User: The target is RelE, the toxin of a bacterial addiction module, and the binder is a 91-residue minibinder.

Target: MKYKVLITDIAKEDIKEKKKYILRNFKYREYAEYFSRKIKKAVHELDTLPDGYGTTGFRYRGYDIYLKAYKNYLLFYTVDKSAATVTVLRILQDGMDWENIIRQWISRKH

Starting binder: SRRNRDGLTPEEEERLEERAAEEMFDLFSDLPPEKTRIFARVVVAAMRGDDSEETRREYRELKAYLRRKGEEHARAFLRVIRYLVRKFGRQ

Predicted complex (target, then binder):
Amino acid sequence: MKYKVLITDIAKEDIKEKKKYILRNFKYREYAEYFSRKIKKAVHELDTLPDGYGTTGFRYRGYDIYLKAYKNYLLFYTVDKSAATVTVLRILQDGMDWENIIRQWISRKH
Amino acid sequence: SRRNRDGLTPEEEERLEERAAEEMFDLFSDLPPEKTRIFARVVVAAMRGDDSEETRREYRELKAYLRRKGEEHARAFLRVIRYLVRKFGRQ
Repeated sequence: MKYKVLITDIAKEDIKEKKKYILRNFKYREYAEYFSRKIKKAVHELDTLPDGYGTTGFRYRGYDIYLKAYKNYLLFYTVDKSAATVTVLRILQDGMDWENIIRQWISRKH
Repeated sequence: SRRNRDGLTPEEEERLEERAAEEMFDLFSDLPPEKTRIFARVVVAAMRGDDSEETRREYRELKAYLRRKGEEHARAFLRVIRYLVRKFGRQ
């Protein structure tokens, strides 16, 4: 079964912040675009067996939050099986305090 | 087909750029934060043709770090730096 993958505005902002860092610090536009393309590709690959990865123990709007690692990045998403839809909530870098970041984000997004 | 200053067609240049970007992405994604900042400074110095002693010291430090992870890491780093110097580092 192939899922539709949606990226939230906040997850898009996560990508934009990393691109901004790349442009500010490297001034290498082609690499910033390559980065964006690779992250988005990894996100869209969640269209296949998205419920095959582990959950975080956190929930959002009645859905479990899943976590998939991709290189040094962590993709946080929910799966709505009835709508065949994956919703990507956040894209964080490994080594960040993601448990605290996710907990605070959920508490503000009722 | 037209060739640039380096004798490359647009297709050859695109292939080299894609390979360099891929290697840079892999190296960058596998670094702790303080090494990431050093990597960023070394990359910018390469693109500007900056040959200061501080730049050379940071380059050697990062190269040694990457070599301890594996010889292929160090070789990939050298390929990225050489590409950036060729592409951007002309003064």

What is the site like?

Reply: It is rich in aromatic side chains. Binder helix 1 lies against target Y31, Y34 and F35, near the charged R37, K38 and K71. Helix 2 covers target F26, and helix 4 reaches target Y28. All structures and binding effects here are computed, with no experiment behind them.

User: What does D26P in the binder do?

Reply: It is predicted to be very damaging. D26 forms a salt bridge with target K71, and the mutant has no reliable pose. Proline removes the charge and probably distorts helix 1. The start remains the parent, the design to beat.

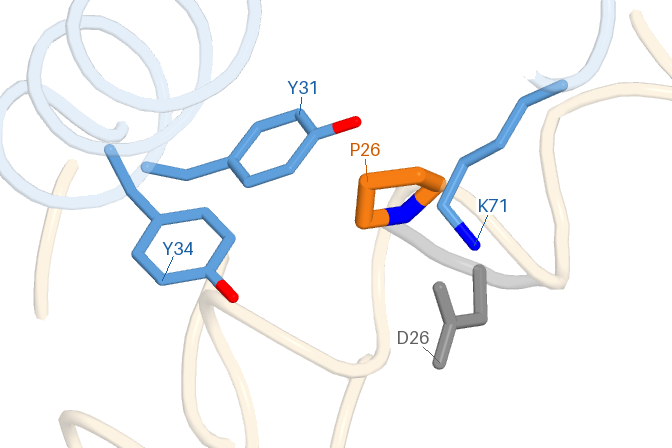
D26P laid onto the parent's pose near target Y31, Y34 and K71, with the old side chain gray, the new orange and target residues blue. These views use one predicted model apiece and draw its polar contacts as dashes; the text follows the consensus of the predictions, so the two can differ.

User: And E22R+T36R?

Reply: Predicted affinity is lower. In the parent, E22 rests on target Y34 and T36 on target Y21. The mutant cannot be placed confidently, and either arginine could be responsible.

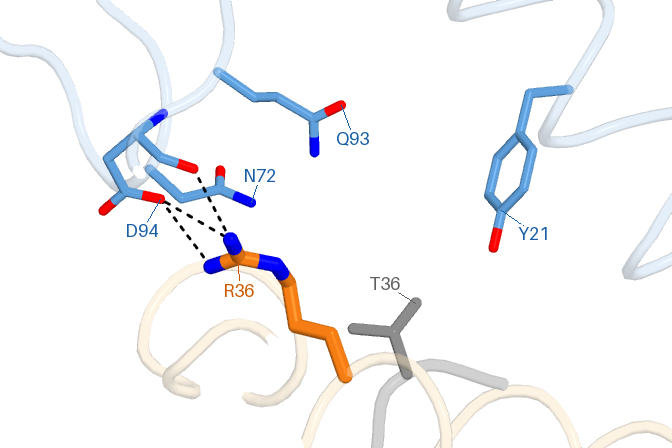
T36R near target Y21, N72, Q93 and D94.

User: What about F28S?

Reply: This is expected to be a much stronger binder. F28 in helix 1 lies against target K18, Y21 and F26, whereas serine hydrogen-bonds to target Y31. Binder T36, A40 and V44 gain contacts with target F26, N25 and K27, respectively, suggesting that losing the ring lets helix 2 settle closer. This becomes the parent.

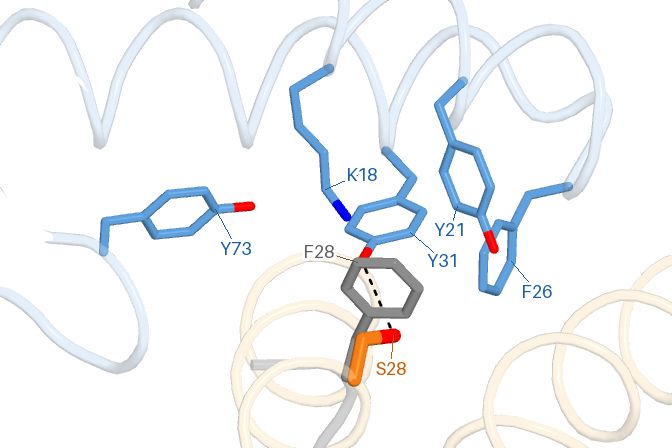
F28S among target K18, Y21, F26, Y31 and Y73.

User: How does S29N+V44N fare?

Reply: It is inferior by the score. Position 29 still touches target N72 but loses its backbone hydrogen bond there. Position 44 trades packing against target F26 and K27 for a hydrogen bond to the backbone of N25, which may not repay the lost nonpolar contact.

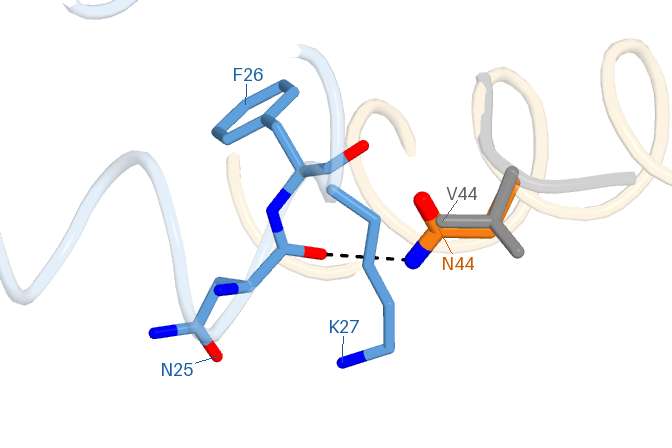
V44N beside target N25, F26 and K27.

User: E22M+M47Q?

Reply: The pair is expected to help and is carried forward. Methionine keeps position 22 on target Y34. In helix 2, position 47 exchanges contact with target Y28 for a hydrogen bond to the backbone of F26, a good use of glutamine's amide. Neither replacement can be credited alone.

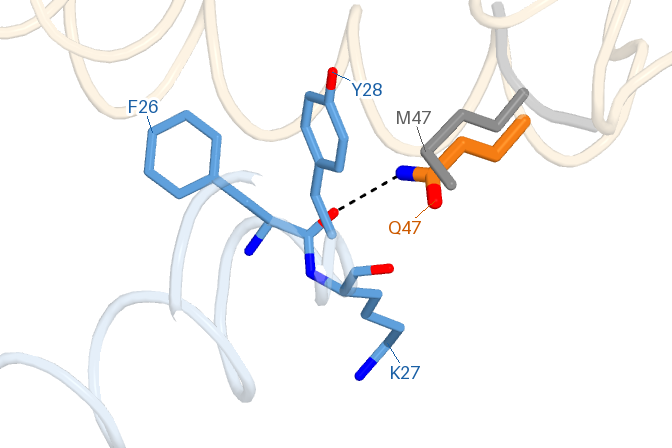
M47Q beside target F26, K27 and Y28.

User: What happens with V43W?

Reply: Predicted affinity is far lower. Valine sits against target F26 and Y28, and no dependable pose emerges with tryptophan. The space is probably too tight for its double ring.

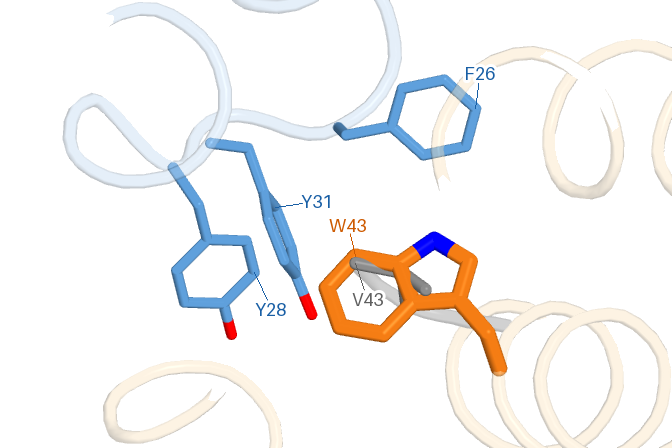
V43W near target F26, Y28 and Y31.

User: And M24W+S28M?

Reply: This is expected to hurt badly. M24 nestles among target F26, Y28 and Y31, while S28 hydrogen-bonds to that same Y31. The mutant's placement is uncertain, but it lacks the serine hydroxyl, and both larger side chains may crowd these rings.

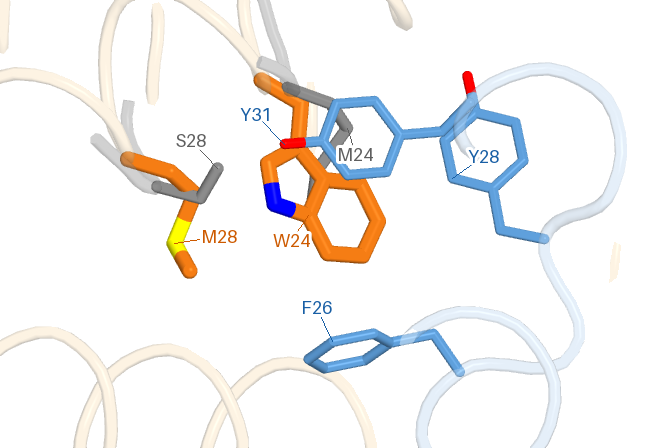
M24W+S28M among target F26, Y28 and Y31.

User: How about M22L+F25L?

Reply: It is far inferior by the score. F25 in helix 1 touches target Y31, Y34, F35, K38, Y70, K71 and Y73; leucine keeps only the lysines. Position 22 also loses target Y34. Leucine at 25 probably underfills the aromatic pocket, though both replacements may contribute.

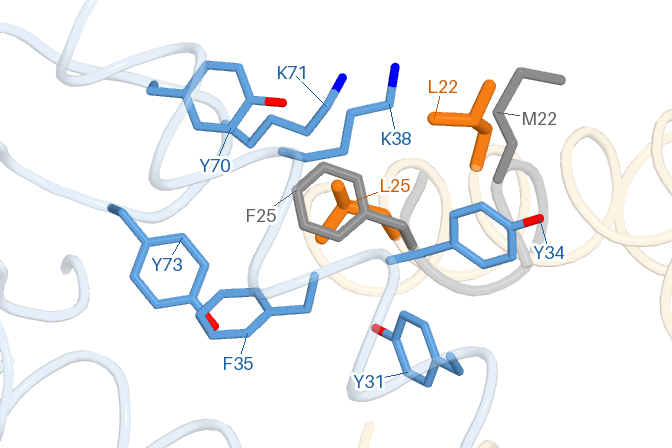
M22L+F25L with target Y31, Y34, F35, K38, Y70, K71 and Y73.

User: S29Y+Q47D?

Reply: It is expected to be a much weaker binder, with no trustworthy pose. S29 only grazes target K71 and N72, yet tyrosine may not fit there. Q47 bonds to the target backbone at F26, and aspartate, unlike glutamine, has no side-chain hydrogen to donate.

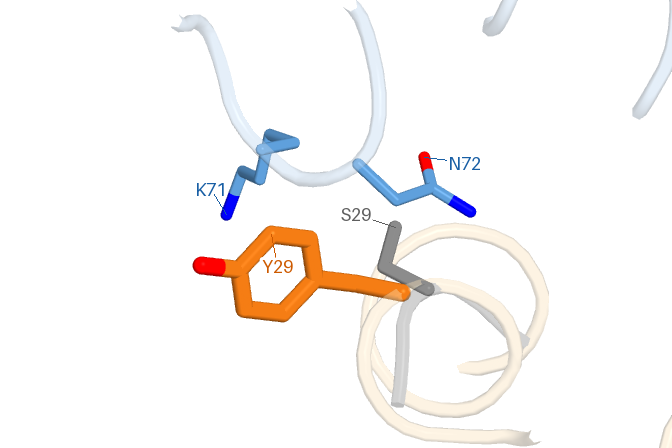
S29Y beside target K71 and N72.

User: What does A21L do?

Reply: It is predicted to be tolerated, with little change, so the parent stays. Alanine touches target E30 and Y34, and leucine adds Y28 and Y31. Binder M22 and V43 lose contacts, however, which may offset the gains.

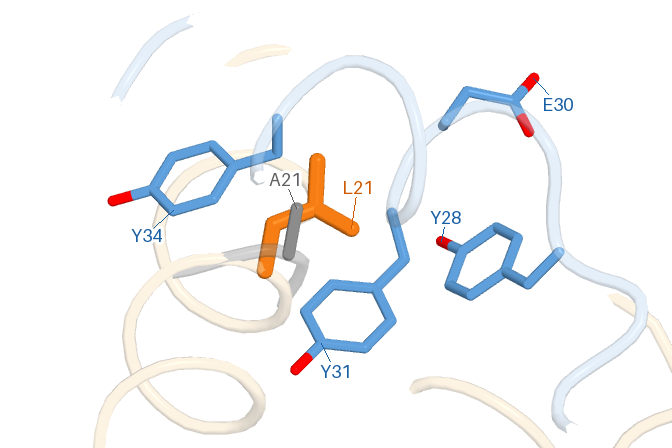
A21L among target Y28, E30, Y31 and Y34.

User: And A40R+L84W?

Reply: The pair is predicted to be highly damaging. A40 tucks against target N25 and F26, and L84 in helix 4 meets target Y28. Added bulk could push the helices off the target, but there is no reliable pose to show it.

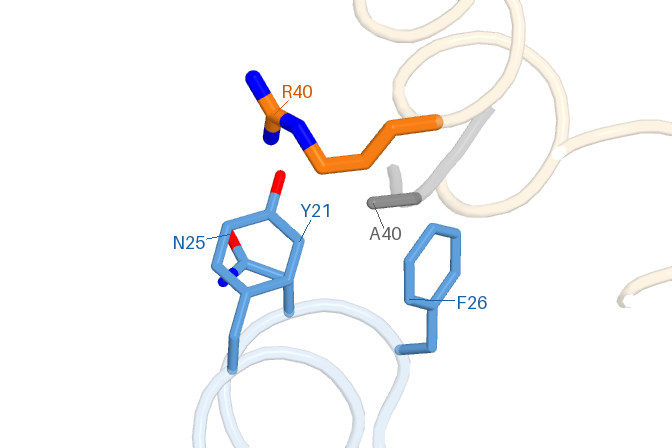
A40R near target Y21, N25 and F26.

User: What about M22R+T36V?

Reply: It is superior by the score and becomes the parent. Position 22 stays on target Y34 and position 36 on target F26. Valine swaps a hydroxyl for a methyl, which may suit that ring, and arginine can lie along a tyrosine face. At target Y28, binder Y83 gains a hydrogen bond and F88 a contact, while V43 and L84 lose theirs. The replacements' separate effects are unknown.

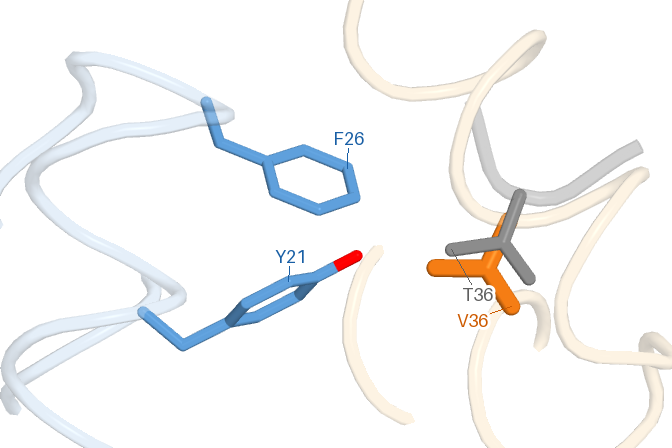
T36V beside target Y21 and F26.

User: E18D+F25W?

Reply: Predicted affinity is much lower. The shorter D18 keeps the salt bridge to target R37 but loses target Y34. W25 retains all of phenylalanine's partners and adds target Y73, so the contacts do not readily explain so large a drop.

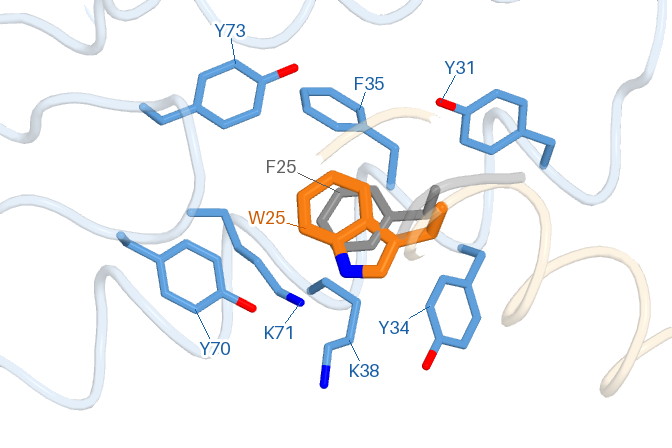
F25W with target Y31, Y34, F35, K38, Y70, K71 and Y73.

User: How does F39V+Q47W compare?

Reply: It is far inferior by the score. F39 presses against target F26, which valine hardly reaches. W47 loses glutamine's backbone hydrogen bond and finds no stable partner. Both probably loosen helix 2's hold on target F26.

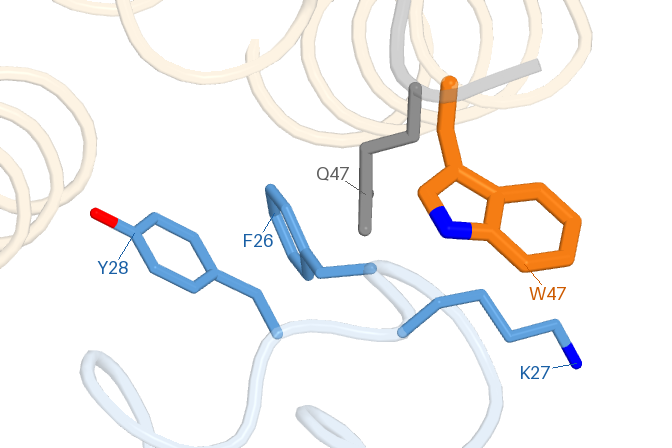
Q47W near target F26, K27 and Y28.

User: And A21G+F88R?

Reply: Predicted affinity is about the same, and the parent is kept. Alanine's packing on target E30 and Y34 gives way to glancing contacts, and position 88 leaves target Y28. Binder E18 also loses its salt bridge. Why these losses cost so little is unclear.

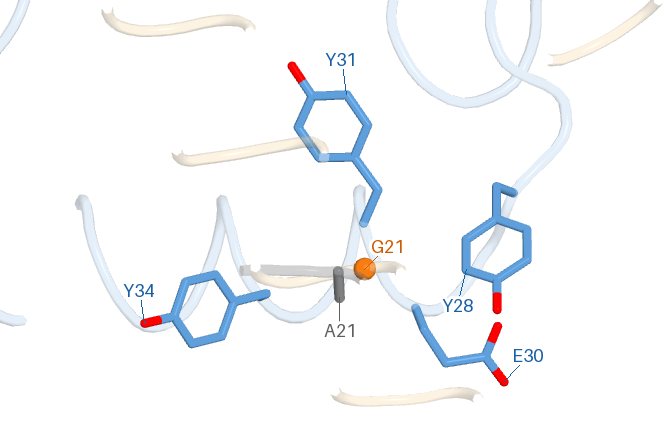
A21G among target Y28, E30, Y31 and Y34.

User: What about F25S+Q47M?

Reply: This is expected to be a far weaker binder. S25 touches target Y31 and Y34 and hydrogen-bonds to K71, but loses F35, K38 and Y70. M47 trades the backbone hydrogen bond for contact with target Y28. The emptied pocket is probably the larger cost, since earlier parents carry M47.

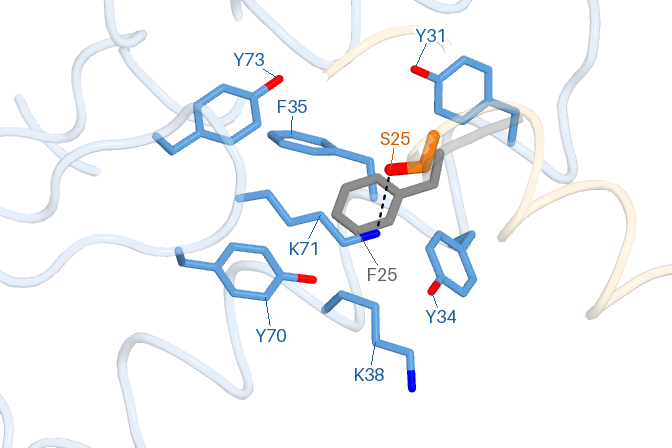
F25S with target Y31, Y34, F35, K38, Y70, K71 and Y73.

User: Which design is best overall?

Reply: The one carrying E22R+F28S+T36V+M47Q, whose predicted affinity is far higher than the start's.

Final binder: SRRNRDGLTPEEEERLEERAAREMFDLSSDLPPEKVRIFARVVVAAQRGDDSEETRREYRELKAYLRRKGEEHARAFLRVIRYLVRKFGRQ

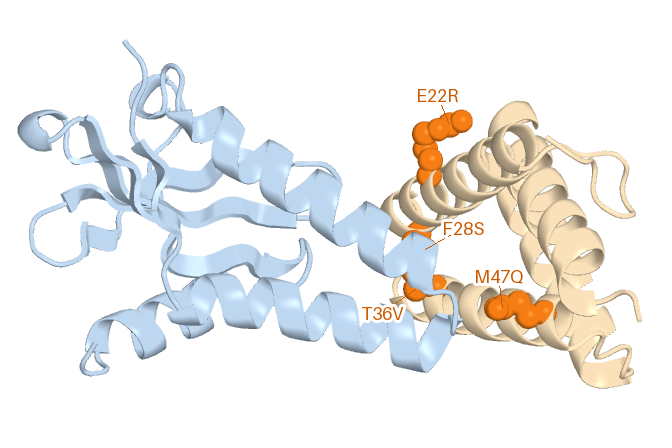
The final complex, with the target pale blue, the binder pale orange and side chains that differ from the start as orange spheres.

User: What does this target want from a binder?

Reply: On helix 1, the predictions favor phenylalanine at 25, in the pocket formed by target Y31, Y34, F35, K38, Y70 and K71. Leucine, tryptophan and serine there all rank far lower, though each comes with a second replacement. Position 28 favors a small serine bonding to target Y31, the only gain traced to a single replacement. D26 pairs with target K71, and a long side chain at 22 covers target Y34.

On helix 2, they favor surrounding target F26 with F39 and the compact, nonpolar V36, A40, V43 and V44, while Q47 bonds to its backbone. Binder positions 21 and 88 appear permissive. The predictions argue against proline at 26 and tryptophan at 43 and, less certainly because the replacements are paired, against extra bulk at 24, 28, 29 and 40.